# Shaping a minibinder against a tetratricopeptide repeat protein

The starting design was a minibinder of 93 residues that laid its second and third helices across a helical face of the target, a tetratricopeptide repeat-containing protein from Thermostaphylospora chromogena. Every structure and binding outcome here was computed, and none was measured.

Target sequence: MAIYRELAQAYPDRYRGDLAASLSNLGNRFSELGCLADALAAAQEAVAIYRELAQAYPDRYRPDLARSLSSLGVRFSKLGRPVEALPAEQEAVAIRRELAEVYPDRYRPELAVSLSFLGMLLSELGHSAEAARMRREAERIKDDYSNT

Starting design: MSKKLTDEEFAREVLEFAKSLLPEEAHHDFDFYWEHSPVIFAKLSADEQVAEFVKFTKMMLKAEAKEDPDVDVEAAKKELDEKVAELKARKKQ

Predicted starting complex, target first:
Amino acid sequence: MAIYRELAQAYPDRYRGDLAASLSNLGNRFSELGCLADALAAAQEAVAIYRELAQAYPDRYRPDLARSLSSLGVRFSKLGRPVEALPAEQEAVAIRRELAEVYPDRYRPELAVSLSFLGMLLSELGHSAEAARMRREAERIKDDYSNT
Amino acid sequence: MSKKLTDEEFAREVLEFAKSLLPEEAHHDFDFYWEHSPVIFAKLSADEQVAEFVKFTKMMLKAEAKEDPDVDVEAAKKELDEKVAELKARKKQ
Repeated sequence: MAIYRELAQAYPDRYRGDLAASLSNLGNRFSELGCLADALAAAQEAVAIYRELAQAYPDRYRPDLARSLSSLGVRFSKLGRPVEALPAEQEAVAIRRELAEVYPDRYRPELAVSLSFLGMLLSELGHSAEAARMRREAERIKDDYSNT
Repeated sequence: MSKKLTDEEFAREVLEFAKSLLPEEAHHDFDFYWEHSPVIFAKLSADEQVAEFVKFTKMMLKAEAKEDPDVDVEAAKKELDEKVAELKARKKQ
């Protein structure tokens, strides 16, 4: 971790992607160890870096940003903070909808996963009608692939 | 010869076999699904979670086949279904 921070300071375009990927992996390790606050902090930092990269290099990093936002949402959800998880997953869904418009076969599967998680969050927060719409959209995407 | 599988071992074996049916570029989507499935599908049994994962895998196979004509989607689906049935039988021993 420390080596990537030093390299990213010296060579930002070269190593900030590596730093963000390492933070994501570290967040997963913290979550496995039950270190939920550390997992959240790593996910927050990864999102911040991928957001900057996606502004500069959208085709390269918007998929990574969406994934990091979904991971951040899961970290909040595991901490019992679904109110904070919701906007992270809503942004991930918005990005994945845009990606699926350009590359439907590549990104509609990821969109379906995001919609399923968003539906779960909305249900936990008492937004049952919206949760049902998200779940139905996810199922419709999955059904489009099972019939061909 | 083959030993009985726990629910966790069953799901892990399905995950690893499903990943072997797809190119390495798709594997991190499977890792995301695996890491987050206990939260996303918390009210489902292990058998039901595997069924949802199988649907996801088949969706990924169809998407890959549209970009790579060498992917035989129907053969891969058949292998996946056969492997799941084999592993499920080992879980029930």

On binder helix 2, F32, H36, V39 and I40 covered a largely hydrophobic patch around target V74, V113 and F117. On helix 3, F56 and M59 rested against target P109, while K66 formed a salt bridge with target D105.

## Helix 3 and target P109

Round 1 tried E52L+F56V. Binder E52 had paired with target K142, close to the like-charged E139, and F56 had touched target P109 and V113. Predicted affinity decreased, and the variant could not be placed reliably. Losing either the salt bridge or the ring's reach could explain that.

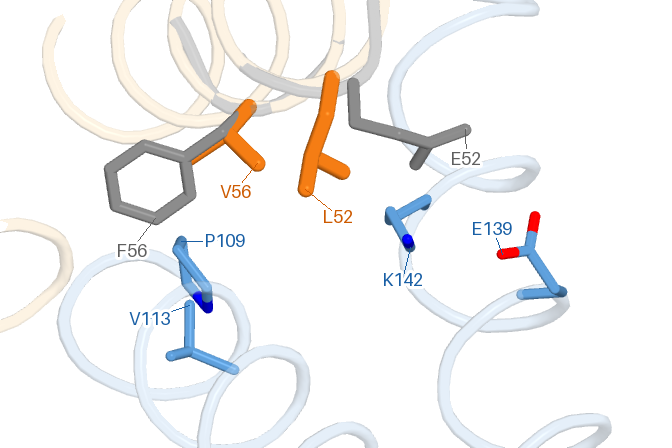
E52L+F56V overlaid on the earlier pose near target P109, V113, E139 and K142, with old side chains gray, new ones orange and target residues blue. Here and below, any dashes link polar atoms that lie close in one sampled model; the text goes by what most predictions agree on, which may be fewer bonds.

Round 2 introduced M59V+A63V, where M59 had lain against target P109, K142 and Y145, and A63 against target D105. The pair was predicted to be deleterious and left the pose uncertain. Valine is shorter than methionine, bulkier than alanine and less comfortable in a helix than either.

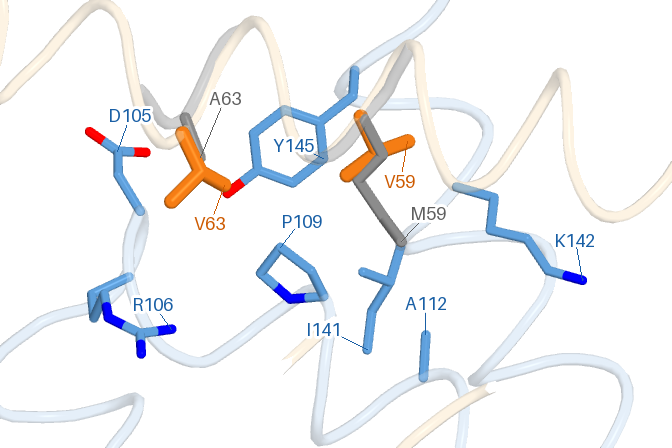
M59V+A63V overlaid on the earlier pose near target D105, P109 and Y145.

## Along helix 2

In round 3 came D29Q+S37A. D29 had formed a salt bridge with target R106 while pressing against the acidic E110; S37 had no lasting target contact. Predicted affinity increased greatly, making this the best design so far. Q29 hydrogen-bonded to the backbone of target R106 and still touched E110, while A37 stayed clear. Relief of charge repulsion may have helped, as may alanine's preference for helices.

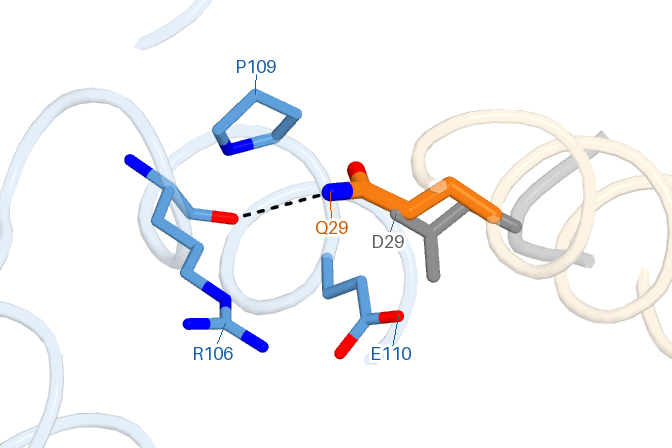
D29Q beside target R106, P109 and E110.

Round 4 combined F32I+V39I+I40K. F32 had contacted target S70, R96, E110 and V113; V39 had met target K78, F117 and M120; and I40, target S116 and F117. The set was predicted to be strongly deleterious, with no dependable pose. Removing a well-surrounded ring and putting charge on a hydrophobic patch were both plausible costs.

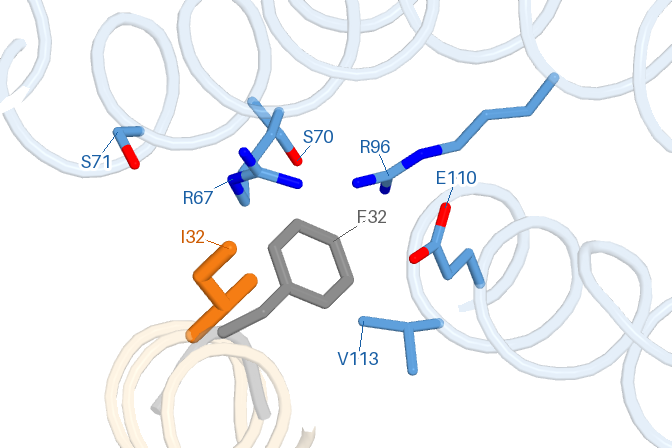
F32I among target R67, S70, R96, E110 and V113.

Round 5, Y33R+I40Q, replaced a tyrosine touching target V113 and the isoleucine against target S116 and F117. Predicted affinity decreased sharply, and the binder's position became unclear. Polar side chains probably made poor partners for the valine and phenylalanine.

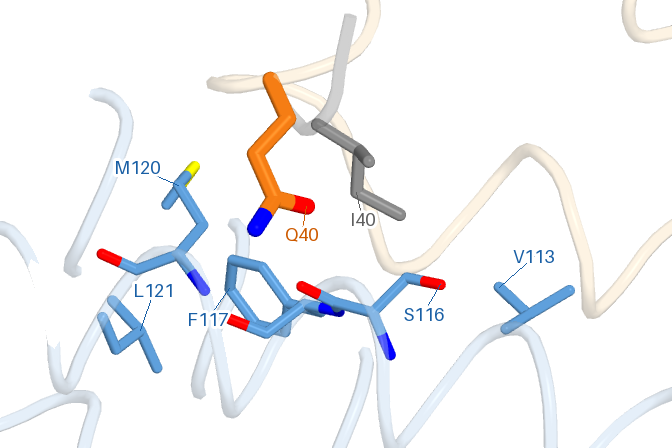
I40Q overlaid on the earlier pose near target S116, F117 and M120.

Round 6 made a single substitution, W34Q, at a residue with no persistent target contact. It was predicted to be beneficial, and the best design so far now carried D29Q+W34Q+S37A. Q34 also stayed off the target, and binder F32 lost its contact with target S70. The contacts did not explain the gain.

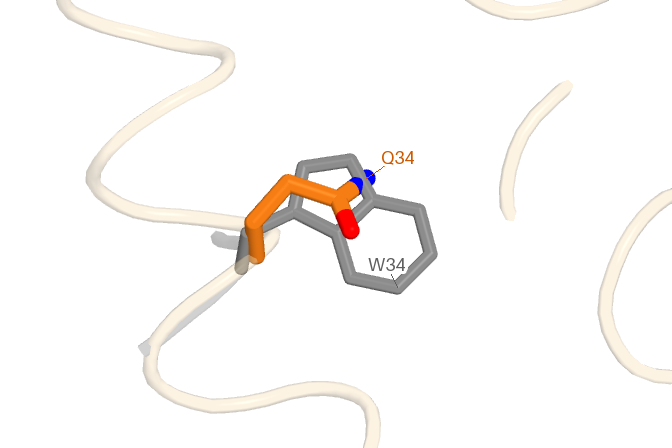
W34Q, with no target residue near enough to be drawn.

Round 7 tested I40Y alone, at the position resting on target S116 and F117. A large decrease in predicted affinity followed. Y40 only grazed target F117 and M120, while binder F32 lost target R67 and binder H36 lost target V113. The ring seemed too bulky for this site, perhaps unseating the helix.

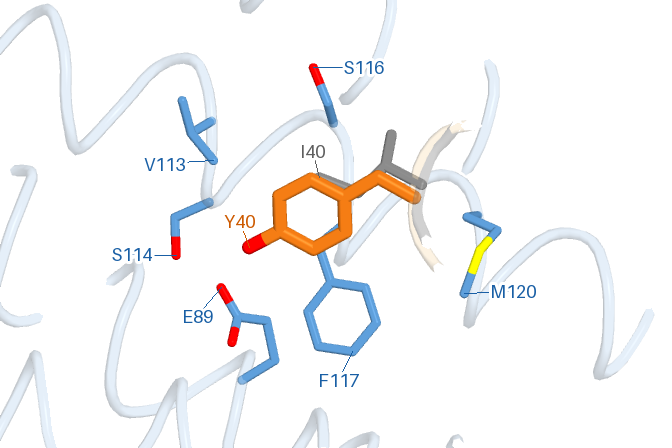
I40Y near target S116, F117 and M120.

## The central patch and its polar rim

Round 8 brought E35A+F56I+K77M. E35 had made a hydrogen bond to target S71 and a salt bridge with target R75. F56 had covered target P109 and V113, and K77, on helix 4, had brushed target Y145 and S146. These substitutions were predicted to be highly deleterious, and no trustworthy pose emerged. Alanine could supply neither of glutamate's polar bonds, though the lost ring may also have mattered.

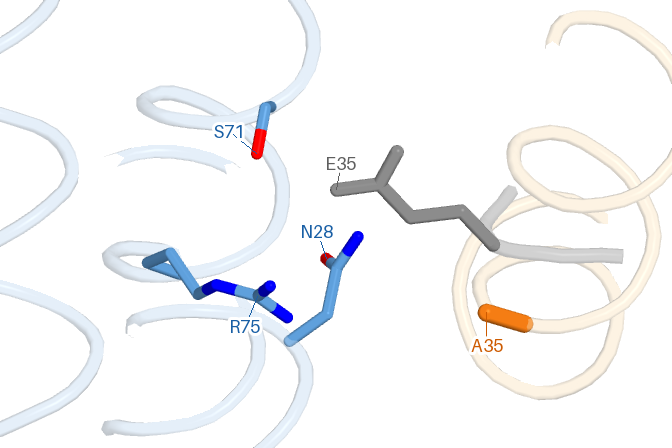
E35A beside target N28, S71 and R75.

For round 9, the substitutions were Q29L+I40L+T57V. Q29 by now hydrogen-bonded to target R67 and touched E110, I40 met target S116 and F117, and T57 had no regular contact. Predicted affinity decreased steeply. L29 lay against target P109 and E110 without the hydrogen bond, L40 kept both partners, and V57 stayed clear. On helix 3, K62 gained a bond to the backbone of target Y145, A63 shifted from target D105 to Y145, and E67 approached the like-charged D105. That repulsion and the missing bond at 29 were possible causes.

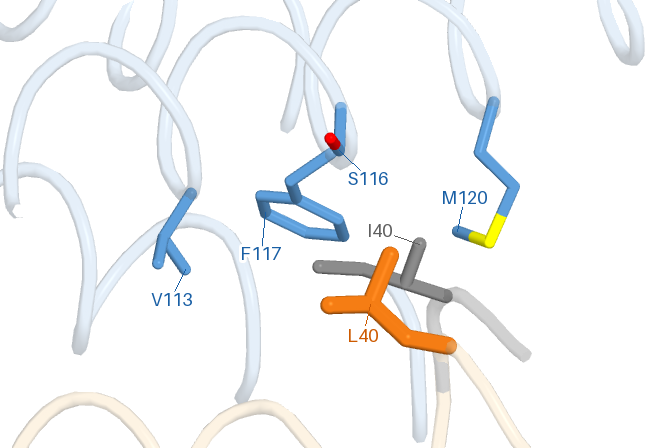
I40L next to target V113, S116 and F117.

Round 10, Q29H+E35K, altered the residue bonded to target R67 and the one bonded to target S71 and R75. The combination was predicted to be very deleterious, and the model gave no credible placement. Lysine would have turned the attraction to R75 into repulsion.

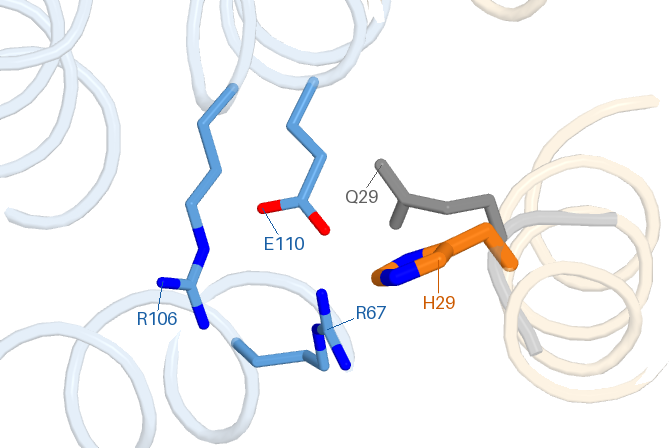
Q29H overlaid on the earlier pose near target R67, R106 and E110.

With M59Y+A63N, round 11 revisited the methionine against target P109, K142 and Y145 and the alanine against target D105. Again predicted affinity decreased, by a wide margin, and the pose was unresolved. A rigid ring may fit less well than flexible methionine, and position 63 may have little spare room.

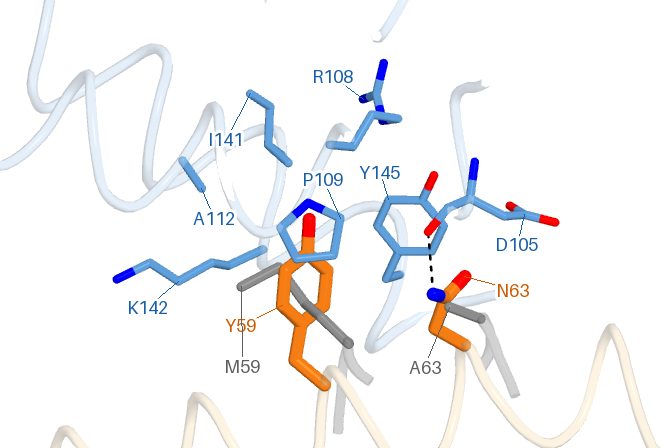
M59Y+A63N near target D105, P109, K142 and Y145.

Round 12 paired Q29N+F32W. Q29 had reached target R67 and E110, and F32 sat among target R67, R96, E110 and V113. The result was predicted to be strongly deleterious. W32 retained all those neighbors, but N29 merely skimmed target R106 and E110. Asparagine was probably too short to keep the hydrogen bond, although strain from tryptophan could not be excluded.

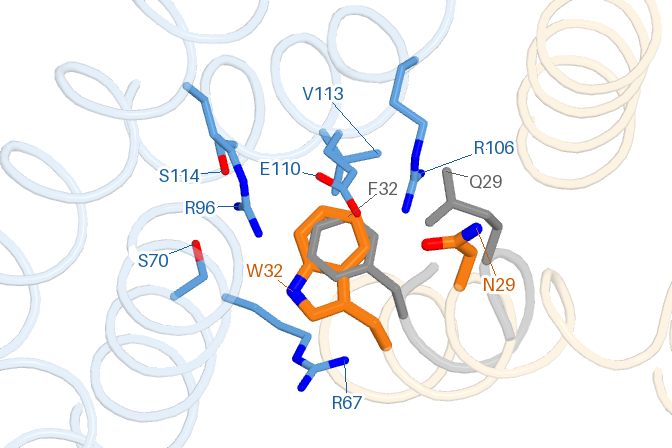
Q29N+F32W among target R67, R96, R106, E110 and V113.

Next, round 13 tried E35H+H36N+E74T. E35 had engaged target S71 and R75, H36 had spanned target S70, V74 and V113, and E74 had scarcely reached target T148. The decrease in predicted affinity was large. H35 only brushed target E32, N36 kept just target V74, and T74 made no lasting contact. Binder F32 gained target S70 but lost R96, E110 and V113, suggesting that helix 2 had slipped once its neighboring anchors were changed.

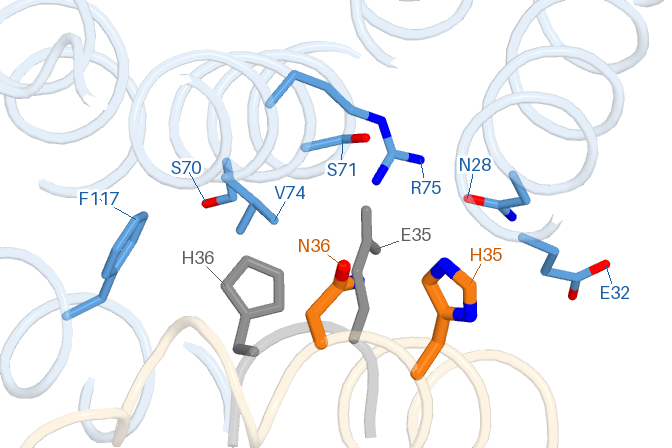
E35H+H36N near target E32, S71, V74 and R75.

Round 14 applied E35I+E52R+K77R. The two glutamates had paired with target R75 and K142, respectively, and K77 had lightly touched target Y145 and S146. This was predicted to be severely deleterious, with no settled binding position. Neither replacement for glutamate could keep its salt bridge, which offered a likely reason.

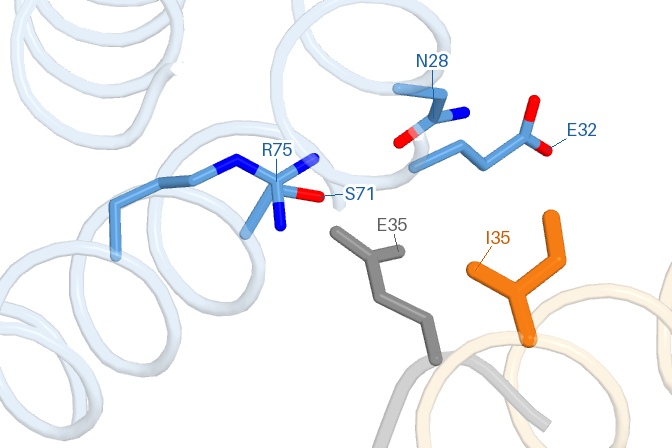
E35I overlaid on the earlier pose near target S71 and R75.

## Across both binding helices

Round 15 shortened three side chains through H28N+V39A+E52A. H28 had just reached target R67, V39 had contacted target K78, F117 and M120, and E52 had paired with target K142. Predicted affinity decreased markedly, and the complex could not be modelled with confidence. Reduced hydrophobic cover at 39 or the lost charge at 52 might have been responsible.

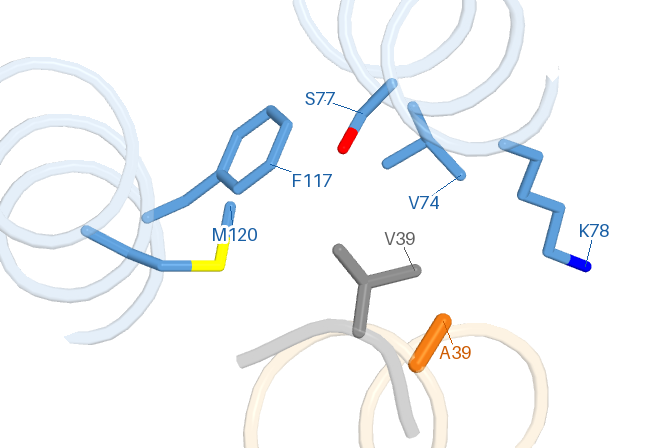
V39A overlaid on the earlier pose near target K78, F117 and M120.

Round 16 consisted of H36K+M59I+K62L. H36 had rested on target S70, V74 and V113, M59 on target P109, K142 and Y145, and K62 on target Y145. Together they were predicted to be highly deleterious, leaving the pose in doubt. Lysine at 36 would have put charge against valines, and branched isoleucine may have lacked methionine's reach.

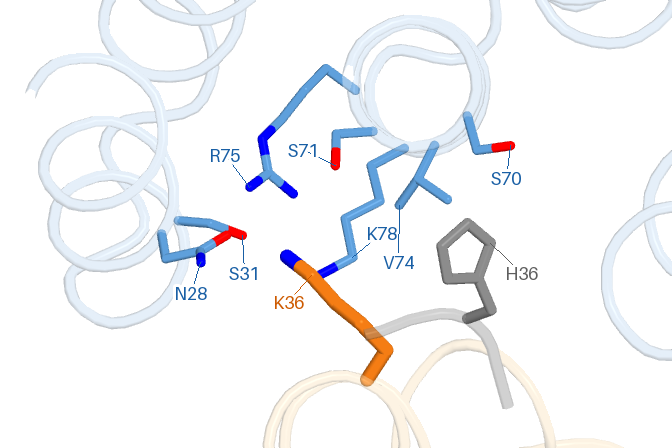
H36K overlaid on the earlier pose near target S70, V74 and R75.

In round 17, Q29R+F32L+K66V replaced the hydrogen-bond partner of target R67, the ring among target R67, R96, E110 and V113, and the salt-bridge partner of target D105. Predicted affinity decreased heavily, and no reliable pose was found. Arginine beside target arginines, a smaller side chain at 32 and a broken ion pair could each have contributed.

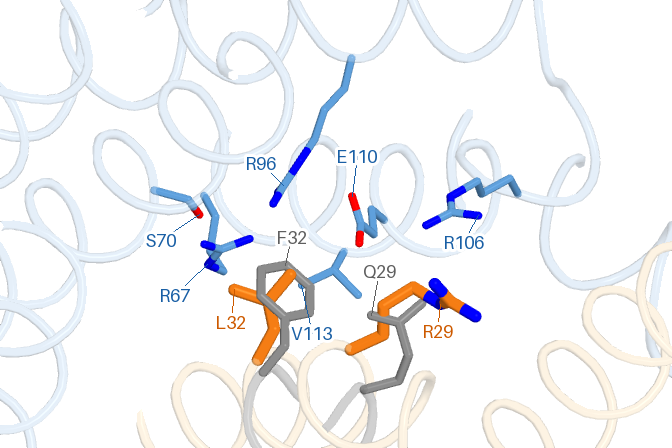
Q29R+F32L near target R67, R96, R106 and E110.

Round 18 tried A26K+I40L+E64H. Of the old residues, only I40 had consistently touched the target, at S116 and F117. The trio was predicted to be beneficial and was carried forward. L40 kept both contacts, while K26 and H64 stayed off the target. Binder A63 gained target Y145, Y33 lost target V113, H36 lost target S70, and E52 no longer sat near the like-charged target E139. Reduced repulsion or a better leucine fit may have helped, but no single substitution could be credited. Since I40L also appeared in round 9, its companions there were the likelier cause of that loss.

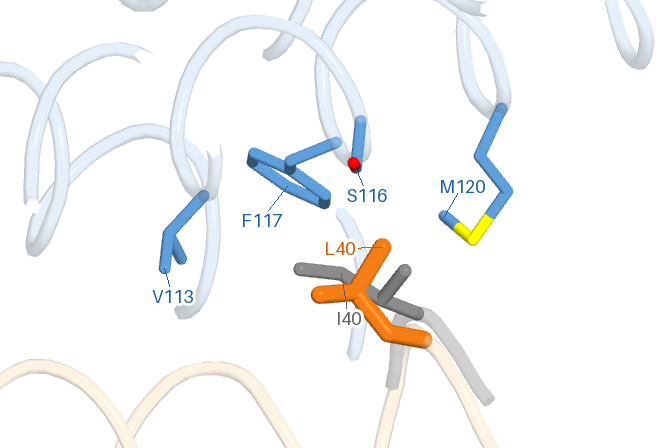
I40L against target V113, S116, F117 and M120.

## What the target wants from a binder

The best design overall carried A26K+D29Q+W34Q+S37A+I40L+E64H. Its predicted affinity was far above that of the start, and its interface was confidently modelled.

Final design: MSKKLTDEEFAREVLEFAKSLLPEEKHHQFDFYQEHAPVLFAKLSADEQVAEFVKFTKMMLKAHAKEDPDVDVEAAKKELDEKVAELKARKKQ

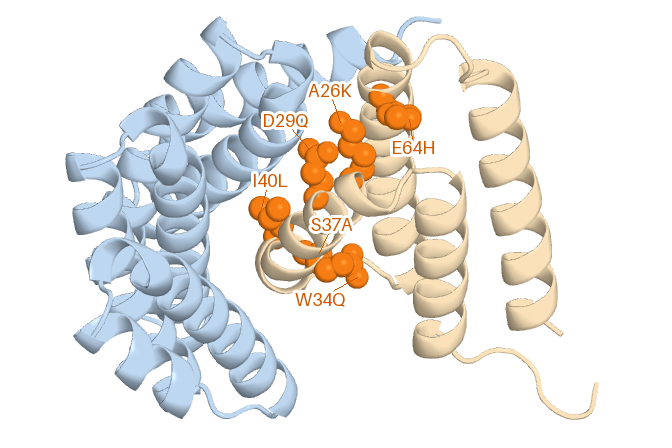
The final complex, with the target pale blue, the binder pale orange and side chains that differ from the start as orange spheres.

On binder helix 2, the predictions favored phenylalanine at 32 among target R67, S70, R96, E110 and V113, and histidine at 36 over target V74, V113 and F117. Beside target F117, they favored medium-sized aliphatic residues: valine at 39 and leucine or isoleucine at 40. At the rim, glutamate at 35 suited target S71 and R75. Neutral glutamine was preferred at 29, although it was not among the final design's main contacts.

On helix 3, the favored arrangement kept F56 and M59 against target P109, a small A63 and the long K62 beside target Y145, and K66 paired with target D105.

The predictions argued against tyrosine at 40 and, more tentatively, against polar residues there, acid beside target E110, loss of the glutamates at 35 and 52, and smaller side chains in place of the rings at 32 and 56. Most of these preferences came from combined substitutions, so the contribution of each position remained an inference.